Scientist: The target is a DUF985 domain-containing protein, with this sequence: MGGHDGTARALIETLGLAPHPEGGWYRESWRADASPGERAGGTAIYFLLEAHQRSHWHRVDADEHWFWHGGAPLSLSIAAEHGPVQDRVLGGDILAGQRPQWLVPAHHWQAARPMGGWTLASCVVVPGFEFSGFALAPDGWSPGG

The starting minibinder is: QSLTEEIKEAMEYIMELMMKYMQKKADAEDDDDDDEDGEEAETVLRILKKMYQALQELLRAAQ

Computed backbone of the complex, before any changes:
């Protein structure tokens, strides 16, 4: 109920979000200034998943911080290249063990799914996000096999 | 320019095309017009994703 399609669609339009290759909707809201040819010091995006959507397994060559803002809690799965999958719950119910922010270290695999409705988050990448450093896993792939 | 840099540039171009066609697919669904544009975008996206993943494998081998 807290993830009604009408609210998610209104957020997508209001924030000017577009589809992301990992799944969901995003828009870069900030990119640190950099000289041509130099990587930005950091980037930030809005990121929204509708209830049925997933952030599919991917990895980034930089640290990525997730910041939960609203909607359903989000299950964030993290795996080092050869390590086991670790699951975290991003959300606002801190006293029940949820956390509103979580770091995915550089080169770790990550995936996410909303837990019962849409989720709105921000993602900050340090140094700044570049698609050349983004790796999307094949459909059906998961860490470990 | 090194092979690694050429591969990364190609990956960026393929990603830009994927994002373009993802938007085209989303626009077709919003029109309520179940026309050939949406089906063409999906076909192109499938191919582009395979190309991107092949470049990812090539990049890994070159590093």
């Amino acid at each position: 109920m807290g993830g009604h399609d009408g609210t998610a669609r209104a957020l997508i339009e209001t924030l000017g979000l577009a589809p992301h290759p990992e799944g969901g909707w995003y828009r870069e809201s900030w990119r640190a200034d950099a000289s041509p040819g130099e990587r930005a010091g950091g980037t930030a995006i809005y990121f929204l998943l509708e209830a049925h959507q997933r952030s599919h397994w991917h990895r980034v060559d930089a640290d990525e911080h997730w910041f939960w803002h609203g909607g359903a809690p989000l299950s964030l799965s993290i795996a080092a290249e050869h390590g086991p999958v670790q699951d975290r719950v991003l959300g606002g119910d801190i006293l029940a063990g949820q956390r509103p922010q979580w770091l995915v270290p550089a080169h770790h695999w990550q995936a996410a799914r909303p837990m019962g409705g849409w989720t709105l988050a921000s993602c900050v990448v340090v140094p700044g996000f570049e698609f050349s450093g983004f790796a999307l896993a094949p459909d059906g792939w998961s860490p470990g096999g | 320019q090194s092979l690694t840099e050429e591969i990364k540039e190609a990956m960026e171009y393929i990603m830009e095309l994927m994002m373009k066609y993802m938007q085209k697919k989303a626009d077709a669904e919003d029109d309520d017009d179940d026309d050939e544009d949406g089906e063409e975008a999906e076909t192109v996206l499938r191919i582009l994703k395979k190309m991107y993943q092949a470049l990812q494998e090539l990049l890994r081998a070159a590093q």

Colleague: All the structures and effects on binding described here are computed rather than measured.

Scientist: What does Met19→Ile + Tyr52→Phe + Glu57→Lys do to the binder?

Colleague: The variant outperforms the starting design in silico, and all three mutations carry forward. On the binder's first helix, Ile19 keeps methionine's contact with target Phe131 but loses Pro21, while binder Gln23 now meets target Pro19. On the second helix, Phe52 still rests against target Phe134, without tyrosine's hydrogen bonds to the target backbone. Position 57 has no lasting contact either way. Nonpolar packing may be enough for this aromatic patch, but no single mutation can take the credit.

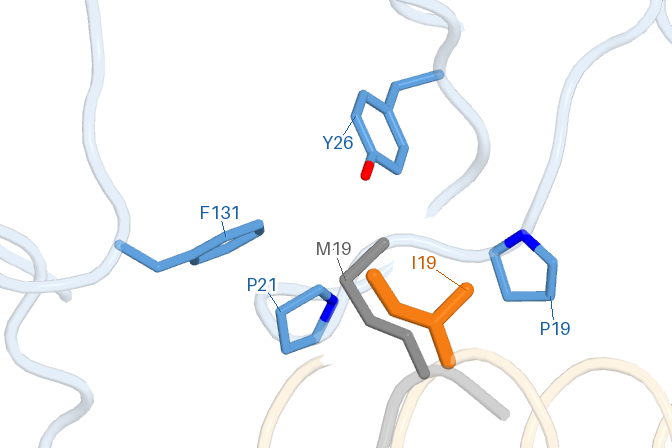
Binder Met19→Ile, with the old side chain gray, the new one orange, and target Pro19, Pro21, Tyr26 and Phe131 blue. The close-ups each come from a single predicted structure, whose polar contacts are dashed; the discussion ignores those that don't recur across predictions.

Scientist: What about Ile19→Thr + Phe52→Tyr + Leu59→Phe?

Colleague: It underperforms the best design so far by a wide margin in silico and is dropped. Binder Ile19 and Phe52 lie against target Phe131 and Phe134, and binder Leu59 grazes target Ser132, but the variant cannot be placed reliably. Adding hydroxyls at the aromatic patch could be costly, as could the bulkier ring at 59.

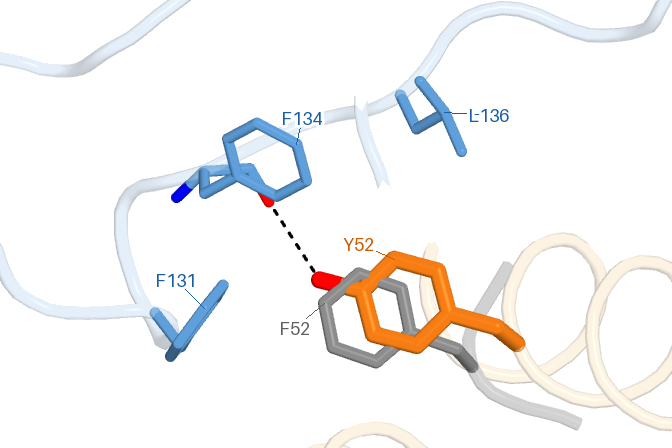
Binder Phe52→Tyr beside target Phe131, Phe134 and Leu136.

Scientist: And Leu59→Lys + Arg60→Glu, near the end of the second helix?

Colleague: This pair outperforms the best design so far in silico, and both mutations are kept. Binder Arg60 sits close to the target's Arg59, positive against positive, whereas Glu60 forms a salt bridge with it. Binder Lys59 hydrogen-bonds to the backbone of target Ser132, which leucine only brushes. Turning repulsion into attraction and adding a hydrogen bond could both contribute.

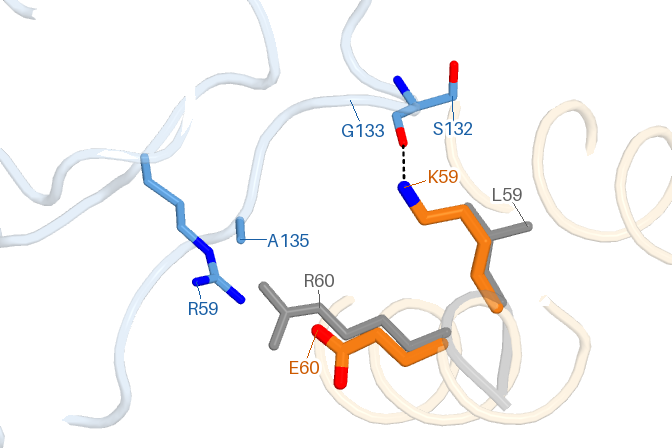
Binder Leu59→Lys + Arg60→Glu with target Arg59, Ser132, Gly133 and Ala135.

Scientist: How does Ile19→Leu + Gln23→Val + Gln56→Val fare?

Colleague: In silico it underperforms badly, so it is set aside. No trustworthy complex emerges, leaving only the old contacts to reason from. Binder Ile19 touches target Phe131, and binder Gln23 touches target Pro19. Binder Gln56 lies against target Ala135 and hydrogen-bonds to the backbone of Leu136. Valine lacks glutamine's reach and its amide, which may account for part of the loss.

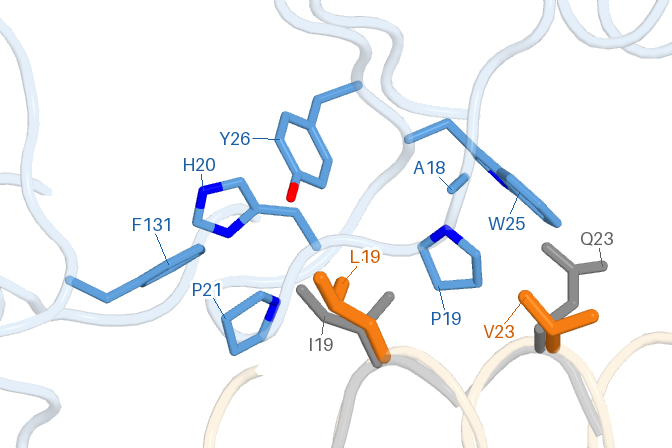
Binder Ile19→Leu + Gln23→Val, overlaid on the earlier design's pose, near target Pro19, Pro21, Trp25 and Phe131.

Scientist: What happens with Ile19→Met + Met22→Trp + Phe52→Tyr?

Colleague: The variant greatly underperforms in silico and is not kept. Its position on the target is uncertain. Binder Met22 normally lies along target Pro19, His20 and Pro21, where a rigid indole may fit poorly. The other two mutations restore starting residues, which casts suspicion on tryptophan without isolating it.

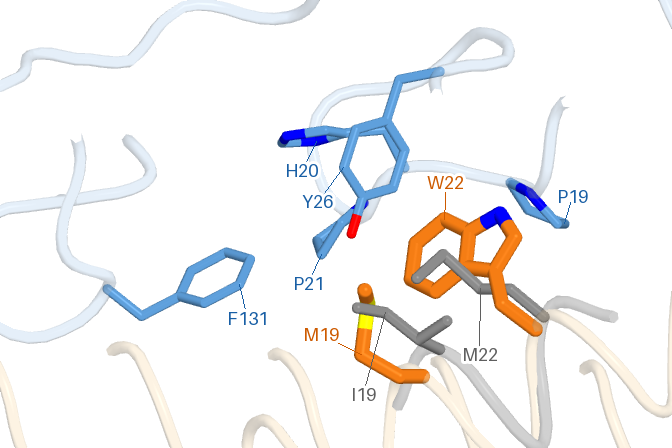
Binder Ile19→Met + Met22→Trp with target Pro19, His20, Pro21, Tyr26 and Phe131.

Scientist: What does Gln23→Met + Lys50→Ser give?

Colleague: It underperforms in silico, and the best design so far stands. Binder Met23 keeps the contact with target Pro19 and adds Ala18, while binder Ile19 gains target Pro21. Neither lysine nor serine at 50 engages the target consistently. The contacts don't explain the decline.

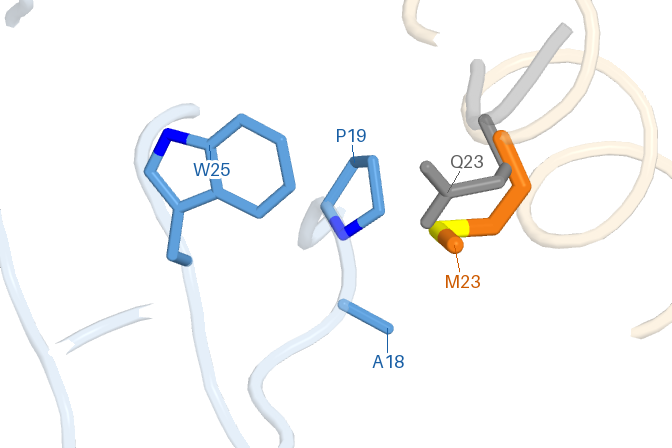
Binder Gln23→Met beside target Ala18, Pro19 and Trp25.

Scientist: And Lys8→Asn alone?

Colleague: Asparagine underperforms lysine in silico, so Lys8 stays. Both touch target Ser132 from early in the binder's first helix. Asparagine is shorter and less favorable in helices, which might matter, but the contact itself offers no explanation.

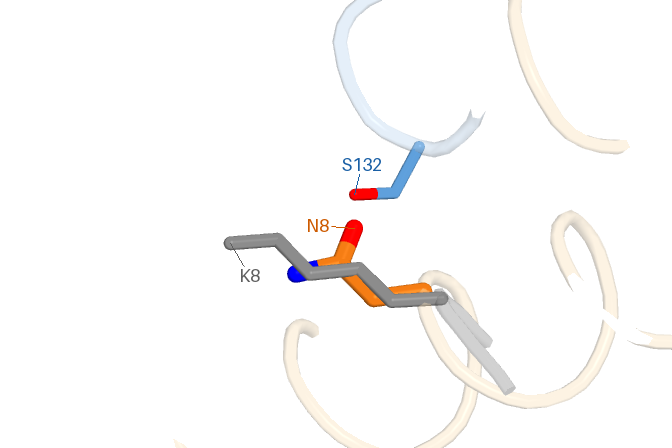
Binder Lys8→Asn next to target Ser132.

Scientist: What about Met15→Ala, in the middle of that helix?

Colleague: It outperforms the best design so far by a large margin in silico and carries forward. Binder Met15 touches target Pro21, Phe131 and Phe134, and alanine retains only Phe131. However, binder Met18 now reaches target Pro21, and binder Glu12 hydrogen-bonds to target Ser132, though it also approaches the like-charged target Glu130. My inference is that a small, helix-friendly residue lets the helix settle better against these loops.

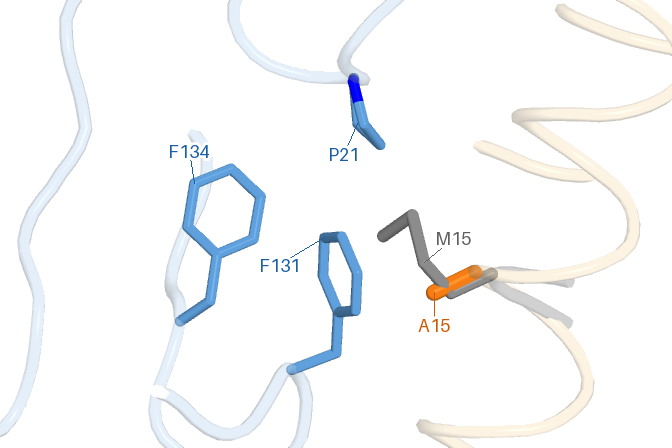
Binder Met15→Ala with target Pro21, Phe131 and Phe134.

Scientist: How does Gln23→Val + Lys49→Glu + Lys50→Ser compare?

Colleague: It underperforms severely in silico and is discarded. There is no dependable model of the complex. Binder Lys49 normally rests on target Leu136 and forms a salt bridge with Asp139, so glutamate could bring repulsion there. Shortening binder residue 23 may also disturb its contact with target Pro19.

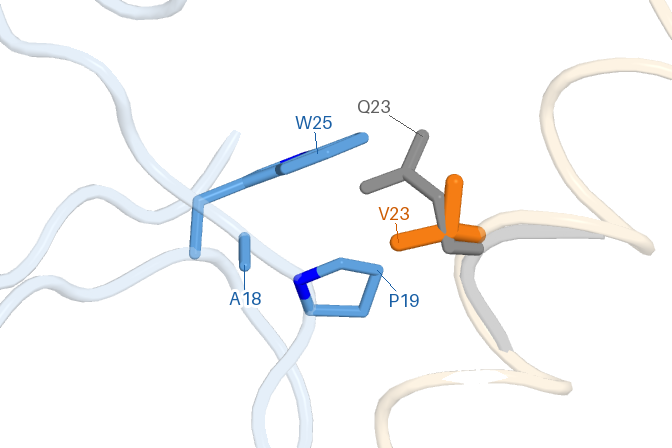
Binder Gln23→Val, overlaid on the earlier design's pose, near target Ala18, Pro19 and Trp25.

Scientist: And Lys49→Ser by itself?

Colleague: Serine underperforms in silico, so the binder keeps Lys49. The short, neutral side chain loses both the packing against target Leu136 and the salt bridge to Asp139. As this is the only mutation, it suggests that lysine's reach, its charge or both are useful here.

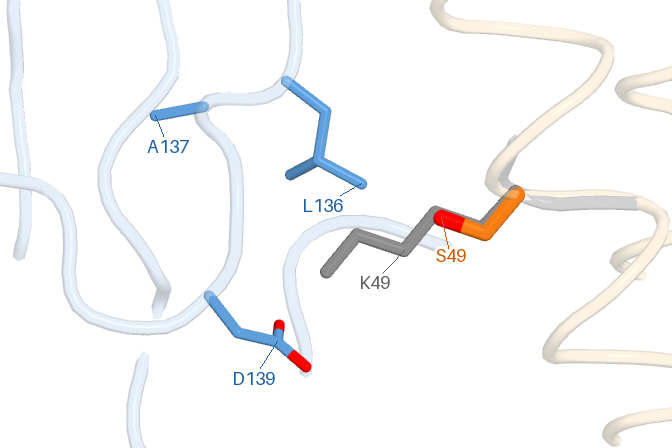
Binder Lys49→Ser with target Leu136, Ala137 and Asp139.

Scientist: What comes of Glu6→Lys + Glu16→Gln + Leu45→Ile?

Colleague: In silico the variant outperforms the best design so far and takes its place. Binder positions 6 and 45 have no persistent target contact before or after, and Gln16 gains only a glancing one with target Phe131. Binder Glu12 loses its unfavorable proximity to target Glu130, but also its hydrogen bond and packing with Ser132. Reduced repulsion may help, though these contacts give no clear cause.

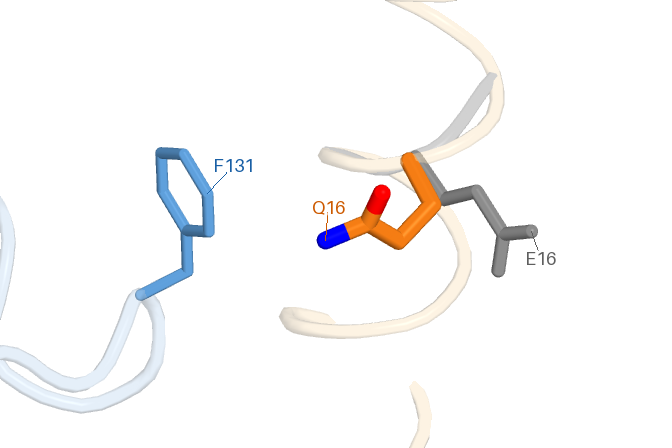
Binder Glu16→Gln beside target Phe131.

Scientist: What does Glu12→Pro do?

Colleague: It roughly ties the best design so far in silico, and Glu12 remains. Either binder residue lies against target Phe131, so that contact seems not to need a charge. Proline usually strains a helix, yet no net penalty appears in this prediction.

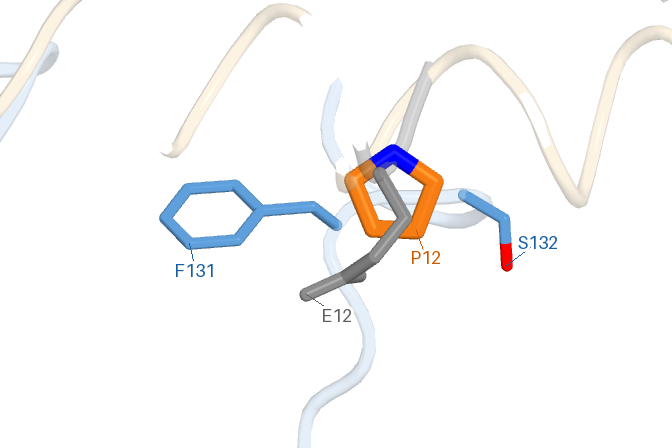
Binder Glu12→Pro with target Phe131 and Ser132.

Scientist: What about Gln23→Met on its own?

Colleague: The two designs perform about equally in silico, so Gln23 stays. Methionine again touches target Ala18 as well as Pro19, with no predicted benefit. This hints that Lys50→Ser contributed to the earlier pair's decline, although the binder has since changed elsewhere.

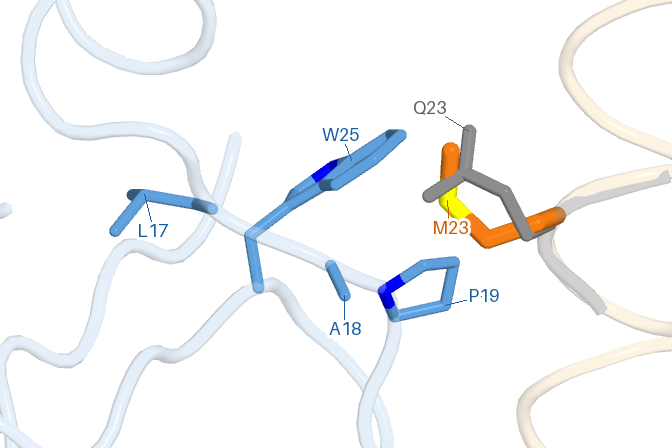
Binder Gln23→Met near target Leu17, Ala18, Pro19 and Trp25.

Scientist: And Glu12→Asp + Met22→Arg + Gln56→Ala?

Colleague: That combination underperforms heavily in silico and is dropped. With no reliable placement, its new contacts are unknown. Arginine brings charge to where binder Met22 covers target Pro19 through Pro21. Alanine removes the amide of binder Gln56, which bonds to the target's Leu136 backbone, and aspartate shortens the side chain facing target Phe131. Any of these could contribute.

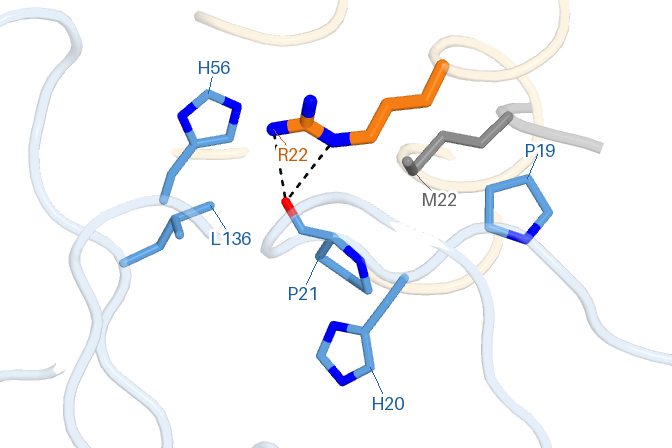
Binder Met22→Arg with target Pro19, His20, Pro21, His56 and Leu136.

Scientist: How does Asp30→Tyr + Gln53→Met + Gln56→Asp do?

Colleague: It comes out about level in silico and is not adopted. Binder Tyr30 trades a salt bridge with target Arg9 for packing on Arg9 and His4, plus a hydrogen bond to His4. Binder Met53 leans on target Leu136, and binder Asp56 just grazes target Ala135, so the glutamines' hydrogen bonds to the target backbone are gone. The salt bridges from binder Lys49 and Glu60 vanish too. The new contacts may offset those losses.

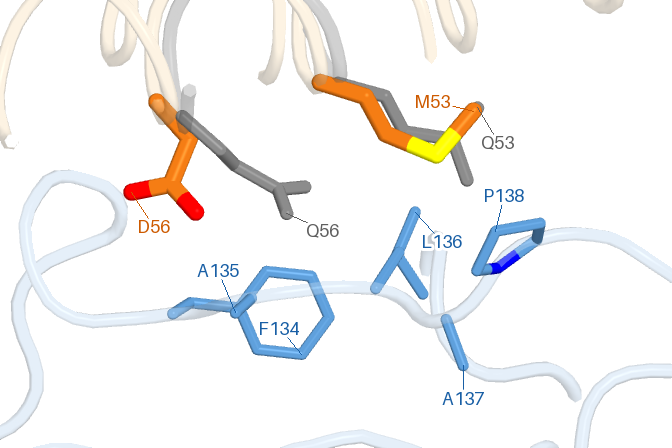
Binder Gln53→Met + Gln56→Asp along target Phe134 through Pro138.

Scientist: What about Lys8→Leu + Met22→Phe + Asp30→Ser?

Colleague: In silico it underperforms by a long way, and none of the mutations is kept. The prediction does not settle on a convincing complex. Serine lacks the charge that pairs binder Asp30 with target Arg9, phenylalanine may be too rigid for target Pro19 through Pro21, and leucine changes the side chain facing target Ser132. Their effects cannot be separated.

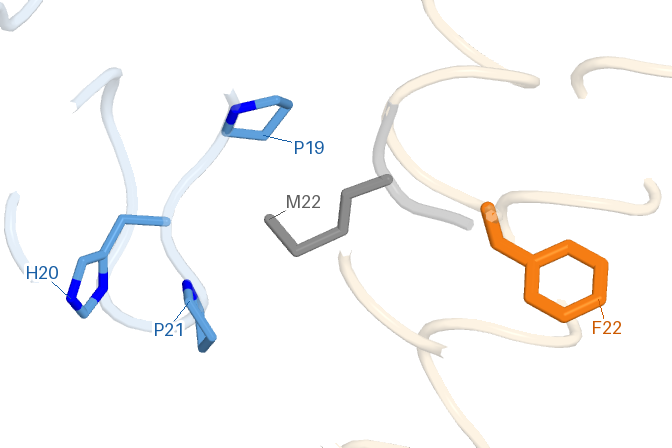
Binder Met22→Phe, overlaid on the earlier design's pose, beside target Pro19, His20 and Pro21.

Scientist: What happens with Glu29→Met + Phe52→Trp + Lys59→Gln?

Colleague: The variant sharply underperforms the best design so far in silico and is set aside. Binder Trp52 touches target Phe131 as well as Phe134, binder Gln59 preserves the hydrogen bond to the target's Ser132 backbone, and position 29 still has no steady partner. But binder Glu12 loses target Phe131, and binder Lys49 loses target Leu136 and Asp139. The larger ring might shift the helices, gaining a local contact at the expense of others.

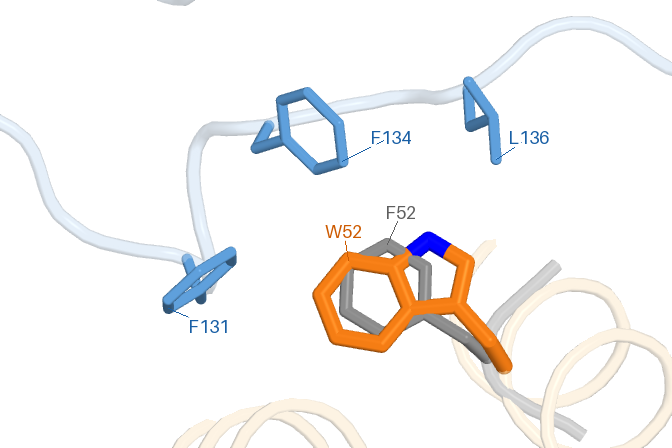
Binder Phe52→Trp with target Phe131, Phe134 and Leu136.

Scientist: And Met22→Lys + Glu29→Lys + Asp30→Glu?

Colleague: It underperforms in silico and is not carried forward. Binder Lys22 still lies along target Pro19, His20 and Pro21, binder Glu30 maintains the salt bridge to target Arg9, and position 29 remains unengaged. Unchanged partners don't explain the drop, though putting a charge against the prolines may be unfavorable.

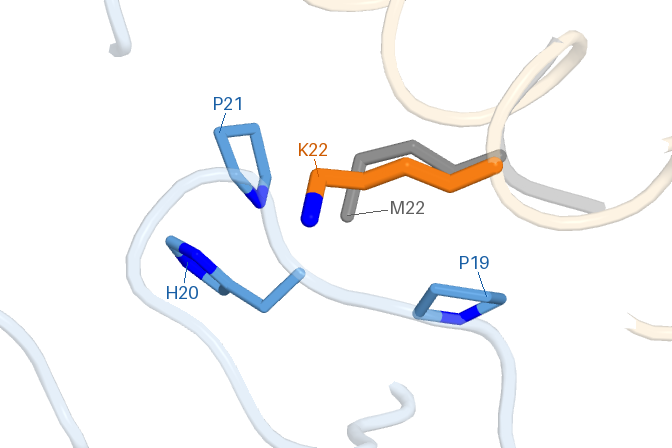
Binder Met22→Lys beside target Pro19, His20 and Pro21.

Scientist: Which design is best overall?

Colleague: The one carrying Glu6→Lys + Met15→Ala + Glu16→Gln + Met19→Ile + Leu45→Ile + Tyr52→Phe + Glu57→Lys + Leu59→Lys + Arg60→Glu. It far outperforms the start in silico, and its interface is predicted with confidence.

Its sequence is: QSLTEKIKEAMEYIAQLMIKYMQKKADAEDDDDDDEDGEEAETVIRILKKMFQALQKLKEAAQ

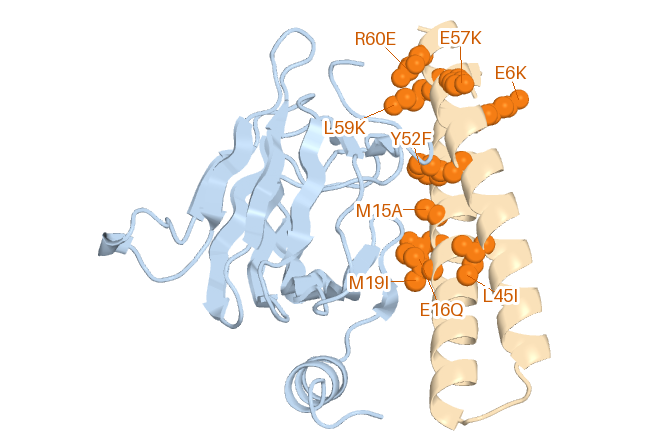
The whole final complex, with the target pale blue, the binder pale orange, and side chains that differ from the start as orange spheres.

Scientist: So what does this target want from a binder?

Colleague: The predictions favor well-sized nonpolar side chains against the target's Pro19 to Pro21 stretch, Phe131 and Phe134. The binder supplies Ala15, Met18, Ile19, Met22 and Phe52, and the clearest single lesson is that alanine suits position 15 much better than methionine.

Around that patch, they favor complementary charges: binder Lys49 with target Asp139, binder Glu60 with target Arg59, and binder Asp30 with target Arg9. Of these, only Lys49 is tested alone. Binder Gln53, Gln56 and Lys59 provide long polar side chains for hydrogen bonds to the target backbone, although one variant trades several polar contacts for others at no clear cost. Lysine is also preferred to asparagine at binder position 8.

The predictions argue against shortening binder Lys49 to serine. More tentatively, because the evidence comes from combined mutations, they disfavor aromatic or charged residues at binder position 22, tryptophan at 52, valine at 23, small nonpolar residues at 56, and like charges facing target Arg59 or Asp139.